Interviewer: The surface this binder covers is a helix and its neighbouring loops on homoserine O-acetyltransferase from Eubacteriales.

The target sequence is: MSIYLKKPLEGLNLLEKGSIEYSISLKKPKNLKSIGILNLMPDKYETEAQFIKIFDSMKQPVYLRFLRIKNHEFKNINKSYLENSYETLEDIKKEKLDSIIITGAPLEKLPFEDVNYWSELQDIFNFIEENIKTSFFICWAAQAALYHYYGIRKHISDKKTFGVYKHYKIGEERILDNLKFPLNCPHSRYSGILRSDLKNNHGLKELLHSEEVWELLLSDKNKFFMLGHIEYDRNVLKKEYFRDLSMGIKSQTPKNYFPMDNIKEEPTYSWRNEGKVLFSNWIKYYA

The starting design, an 84-residue minibinder, is: SAKELARRALRKAVKRVKEELKGDPDVNPKTFDNAANFIGEANNYEEAIEYVEGLIEFFETEDPKMHEAMKLLYKFLREEYAKQ

The predicted pose of the binder on its target:
Amino acid sequence: MSIYLKKPLEGLNLLEKGSIEYSISLKKPKNLKSIGILNLMPDKYETEAQFIKIFDSMKQPVYLRFLRIKNHEFKNINKSYLENSYETLEDIKKEKLDSIIITGAPLEKLPFEDVNYWSELQDIFNFIEENIKTSFFICWAAQAALYHYYGIRKHISDKKTFGVYKHYKIGEERILDNLKFPLNCPHSRYSGILRSDLKNNHGLKELLHSEEVWELLLSDKNKFFMLGHIEYDRNVLKKEYFRDLSMGIKSQTPKNYFPMDNIKEEPTYSWRNEGKVLFSNWIKYYA
Amino acid sequence: SAKELARRALRKAVKRVKEELKGDPDVNPKTFDNAANFIGEANNYEEAIEYVEGLIEFFETEDPKMHEAMKLLYKFLREEYAKQ
């Protein structure tokens, strides 16, 4: 049994019945590493299911605690559910976390200071720096953390980086142990980081890089910044493709995702094992 | 052309769906029109059907009323194309 949850989660209902063994425990079992997940994604249940599957797939026992922004109303989710199943900064001040993940958010076109919870997110970033051994920032959150900690700006493009891309190791860290290269990873973003902005000696190491989409993974000591979505399930890019089109947003077919760009074919899931190995290494060596 | 035949059938099918669903406050006309415009970019009938099938799958969990609208569109698109 690899999954212990502090609170019941509706994302469990998205899992195939009996596919994952889990326990709900208000107290952390001894000798388990705790992982906080600050979930900024619009589809809370889908994101819950994705991380549960990742940590179950690596077969290491972990204790999961889902976190929310306290002073923000997320649309399309029951407020009572979030209050009952998600914790806040105040809760993690009282009960120690070993590690934290911060997810992406669909906020790329806003200046960071215009995000209505920016001040609370900065308080969380400061708490992480001083109190949590290791942190993993995904996509928008990686860009937000890079801005907050180092002053590195995001750059917005009219063209979406959308698809599955190959990456290569260009730095050394234990988080990369036993990864196979080229490493496939999905990207779904309108913004990124300019490589020239990294050269100001911020202490950041470039770990994984693509000629096509530039940086995937950066580190500074125990902080990790991933600009892609290695946590995505097989069909997330497909869902995003049709969602965007239903909203009148013209988007290209995700690159290297549908076999021969044929949308009626089952999409590839070529990053599943790499995601498992990466997060397993992260907990093993850094939590 | 194959694209023009698909677009003609689609235009007729869209009209039929709108007539069938006239006055339903739970069907968002902007979302429906966006979906129809996307389907209209198909290069042929088979591609248009693939787009509709994808939207049926997407809306099944995201918007039940739009899901039903897309199922009607699928039915009427097939019927209108067959008349040609």

How do they meet?

Designer: The binder's second and third helices lie against a hydrophobic patch formed by target F242, L245 and I263, bordered by K238, K239 and K264. All structures and changes in binding here come from computation, not measurement.

Interviewer: What does the substitution E57->L do in the binder's third helix?

Designer: Predicted affinity is lower. Binder E57 forms a salt bridge with target K238, and with leucine there is no reliable model of the complex. Losing that charge pair is the likely cost, so E57 stays.

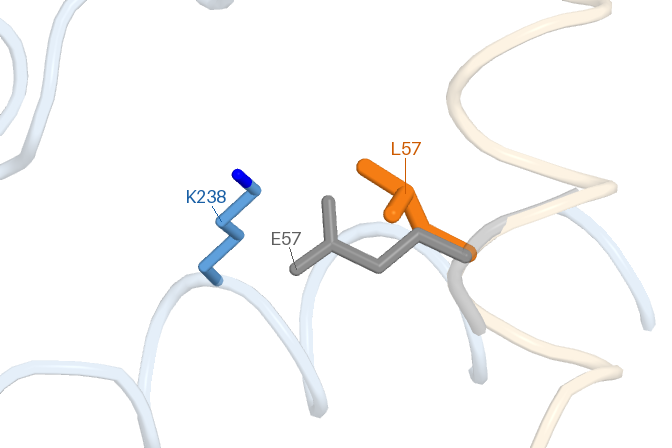
E57->L near target K238, overlaid on the earlier pose, with the old side chain gray, the new one orange and target residues blue. The close-ups each come from a single predicted structure, whose polar contacts are dashed; the text goes by what most predictions agree on, which may be fewer bonds.

Interviewer: And T31->G together with F58->Q?

Designer: The pair is predicted to bind far worse. Binder T31, in the second helix, only grazes target S246, while F58, in the third, rests against target K239, F242 and R243. The variant has no dependable placement. Glutamine gives up an aromatic surface and glycine may loosen the helix, but their effects cannot be separated.

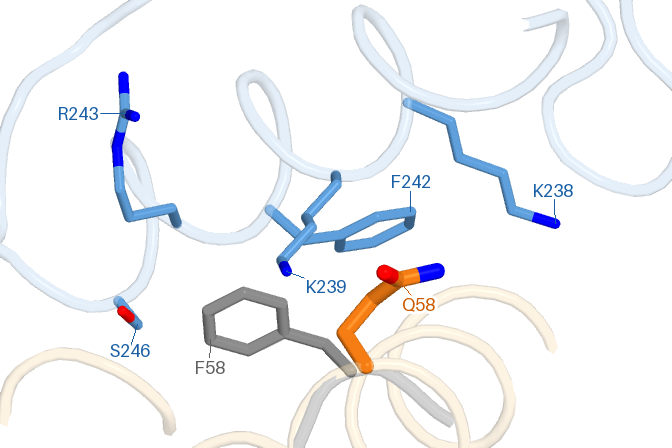
F58->Q overlaid on the earlier pose, near target K239, F242 and R243.

Interviewer: What about E4->L in the first helix?

Designer: Predicted affinity is essentially unchanged. Neither side chain keeps in contact with the target. Elsewhere, binder E53 gains a salt bridge to target K264 and binder F38 loses contact with target F242. The starting design remains the best design so far.

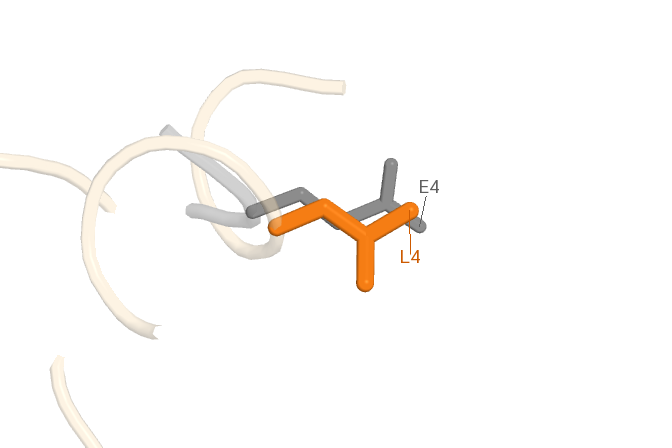
E4->L, with no target residue near enough to draw.

Interviewer: What comes of combining N34->L and G54->V?

Designer: That variant underperforms badly in silico. Binder N34, in the second helix, hydrogen bonds to the backbone of target S246 and touches M247 and G248. Binder G54, in the third, just brushes target F242. Leucine cannot make that hydrogen bond, and branched valine suits helices poorly, but the new complex is too uncertain to show which matters.

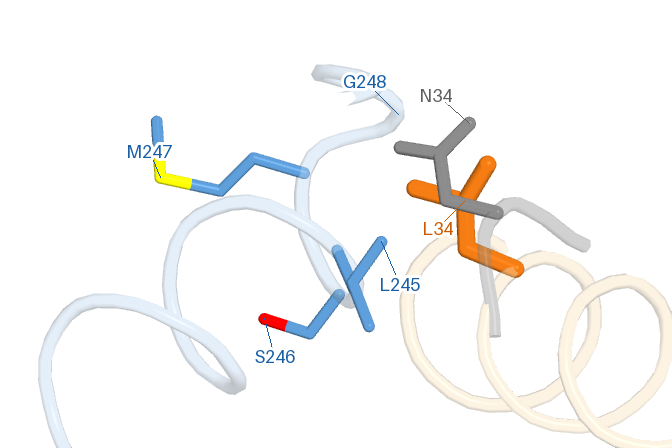
N34->L with target S246, M247 and G248.

Interviewer: How does F38->A fare in the second helix?

Designer: It outperforms the starting design in silico by a wide margin and is carried forward. The phenylalanine lies against target F242 and L245, whereas alanine meets L245 and G248. Binder Y51 now reaches target L245 and K250, hydrogen bonding to the latter, although binder N34 loses target G248. The bulky ring may have kept its neighbours from settling against the surface.

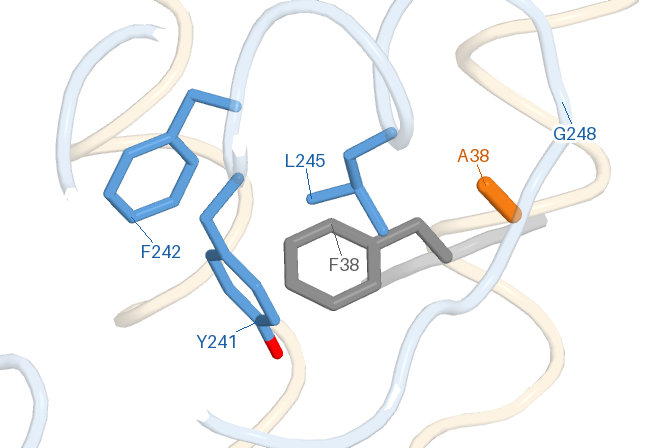
F38->A with target Y241, F242, L245 and G248.

Interviewer: On that background, what happens with L55->P?

Designer: Predicted affinity is far lower. Binder L55, in the third helix, sits against target F242, L245 and S246, and the proline variant finds no convincing bound arrangement. Proline lacks the backbone hydrogen bond donor a helix needs, so it probably distorts this stretch.

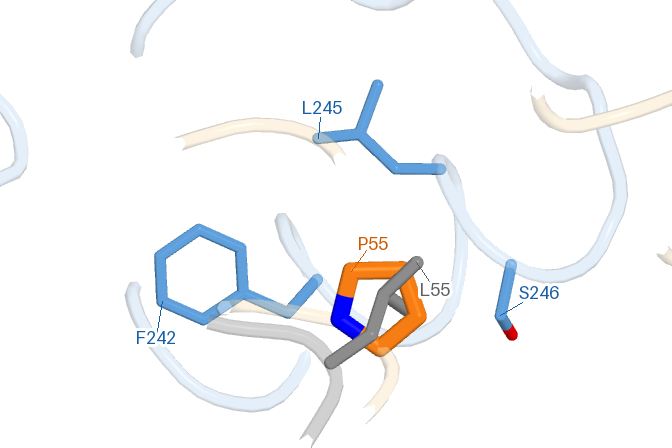
L55->P with target F242, L245 and S246.

Interviewer: The next trial pairs E50->D with F58->Y. What is the result?

Designer: It is predicted to bind better, and both substitutions join the best design so far. In the third helix, D50 touches target I263 and K264 just as glutamate does. Either ring at binder position 58 meets target K239, F242, R243 and S246, and binder E41 gains contact with target K250. Charge and aromatic character are preserved, but the contacts do not show which substitution helps.

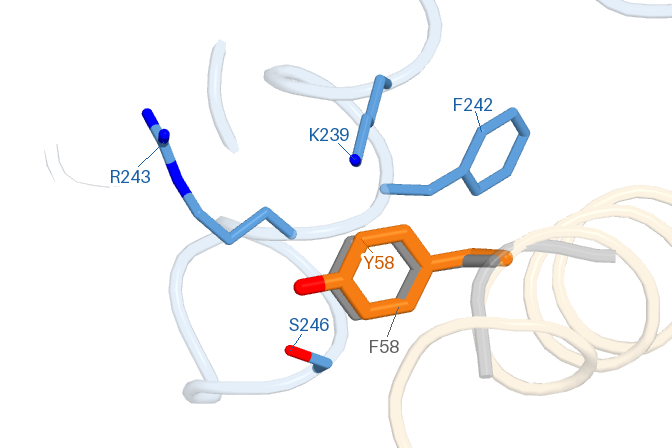
F58->Y with target K239, F242, R243 and S246.

Interviewer: What about D50->Y with G54->Y?

Designer: Predicted affinity is much lower. Binder D50 adjoins target I263 and K264, and binder G54 skims target F242; with the tyrosines, no trustworthy pose emerges. Two large rings a helical turn apart may crowd this face, and the negative charge beside K264 is also gone.

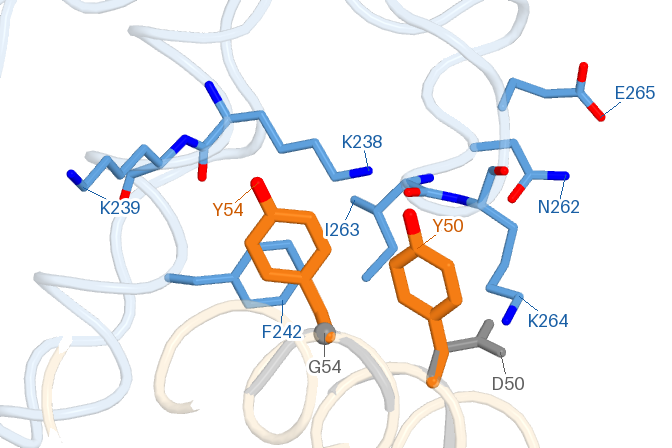
D50->Y and G54->Y overlaid on the earlier pose, near target F242, I263 and K264.

Interviewer: And Y58->S alongside F59->Y?

Designer: This combination is predicted to bind far worse. Serine removes the ring lying across target K239, F242, R243 and S246, while tyrosine adds a hydroxyl where binder F59 meets target S246. The new contacts are uncertain. Lost packing is a plausible cause, though neither substitution is isolated.

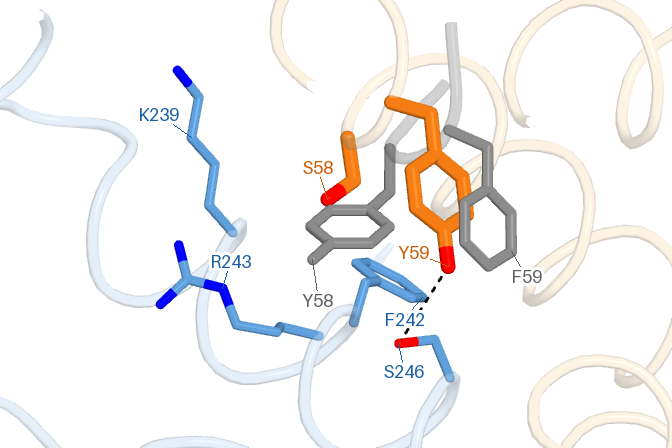
Y58->S and F59->Y with target K239, F242, R243 and S246.

Interviewer: How do A38->L and L55->K do together?

Designer: In silico, they underperform the best design so far by a large margin. Binder A38 touches target L245 and G248, and binder L55 covers target F242, L245 and S246. The variant cannot be placed reliably. Leucine may restore crowding at position 38, and lysine would bring a charge onto a hydrophobic patch.

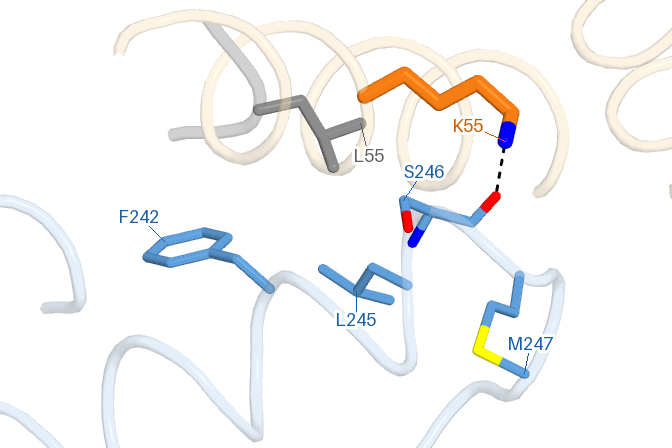
L55->K with target F242, L245 and S246.

Interviewer: What does Y58->L do alone?

Designer: It is predicted to bind worse. Leucine still reaches target K239, F242 and R243 but loses S246, and binder E62 switches its salt bridge from target K239 to R243. A broad, flat ring seems to cover this stretch better than a smaller aliphatic side chain.

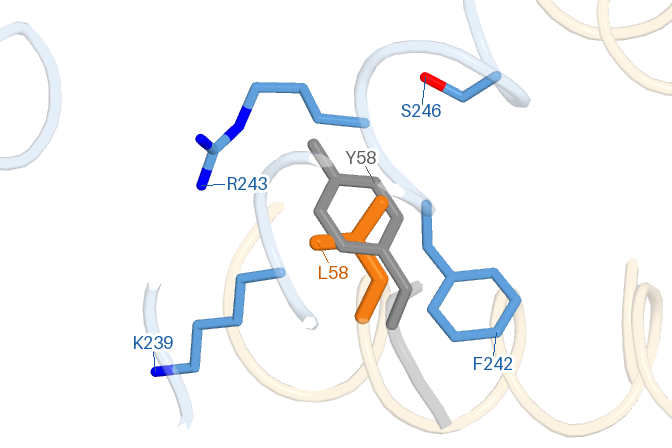
Y58->L with target K239, F242, R243 and S246.

Interviewer: And L55->F?

Designer: Predicted affinity is higher, so F55 is kept. It touches the same target residues as leucine, F242, L245 and S246, perhaps filling the space more fully. Binder N34 regains its hydrogen bond to the backbone of target S246 and rests against S246 and G248. In exchange, binder A38 loses target G248, and target K250 loses its contact with binder E41 and its hydrogen bond with binder Y51.

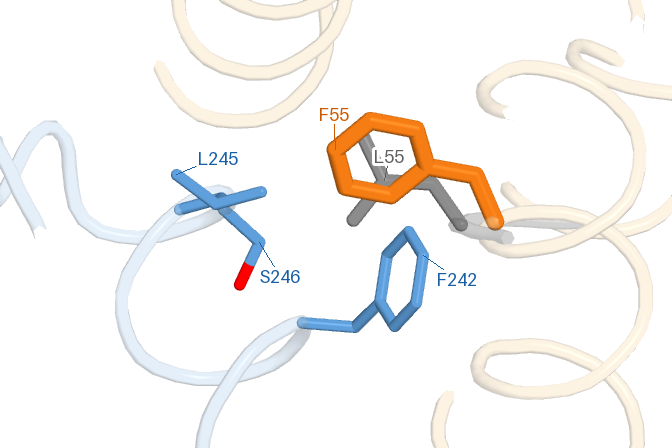
L55->F with target F242, L245 and S246.

Interviewer: What follows from D50->M with F55->L?

Designer: The variant underperforms heavily in silico. Both positions keep their partners, but binder N34 lets go of target S246 and G248. Binder A38 recovers target G248, and binder Y51 hydrogen bonds to target K250 again. Returning to leucine undoes the previous gain, and the larger drop hints that removing the acid beside target K264 also costs something.

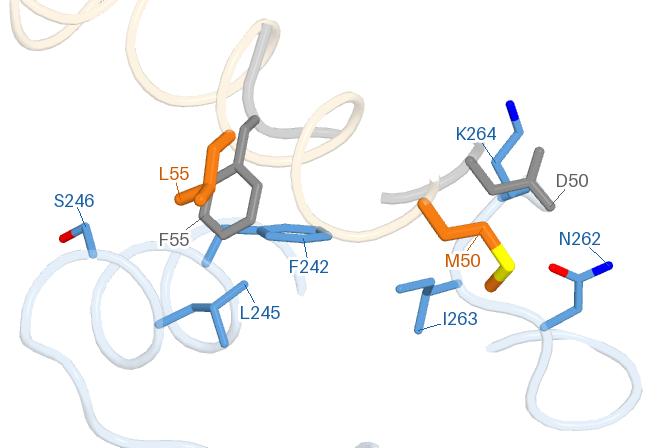
F55->L and D50->M with target F242, L245, I263 and K264.

Interviewer: How does G54->L compare?

Designer: Predicted affinity stays about level, and glycine is retained. Glycine hardly reaches target F242, whereas leucine lies against both F242 and I263. Meanwhile binder D50 loses target I263 and binder F55 loses target S246, so gains and losses may cancel.

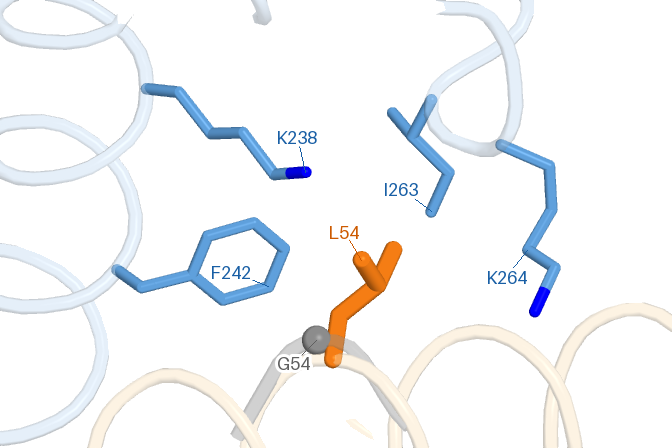
G54->L with target K238, F242, I263 and K264.

Interviewer: Which design comes out best overall?

Designer: The one carrying F38->A, E50->D, L55->F and F58->Y. It is predicted to bind far better than the start, with a confidently modelled interface.

Its sequence is: SAKELARRALRKAVKRVKEELKGDPDVNPKTFDNAANAIGEANNYEEAIDYVEGFIEYFETEDPKMHEAMKLLYKFLREEYAKQ

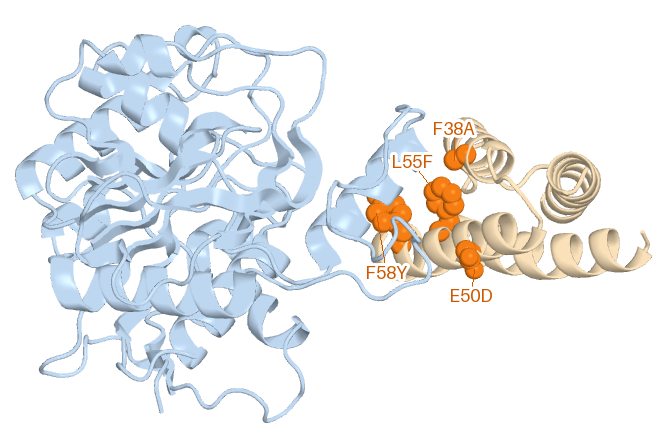
The whole final complex, with the target pale blue, the binder pale orange and side chains that differ from the start as orange spheres.

Interviewer: What does this target want from a binder?

Designer: The predictions favor an aromatic face on the binder's third helix. Y51 lies against target Y241, F242, L245 and I263, F55 against target F242, L245 and S246, and Y58 against target K239, F242 and R243. Acids suit the rim, with binder D50, E57 and E62 beside target K264, K238 and K239 respectively. On the second helix, they favor a small side chain at position 38, with N34 hydrogen bonding to the target backbone.

They disfavor proline at binder position 55 and losing the ring at 58 or the acid at 57. Lysine at 55 and valine or tyrosine at 54 are suspect too, though each appears only in a paired substitution, and leucine at 54 is tolerated.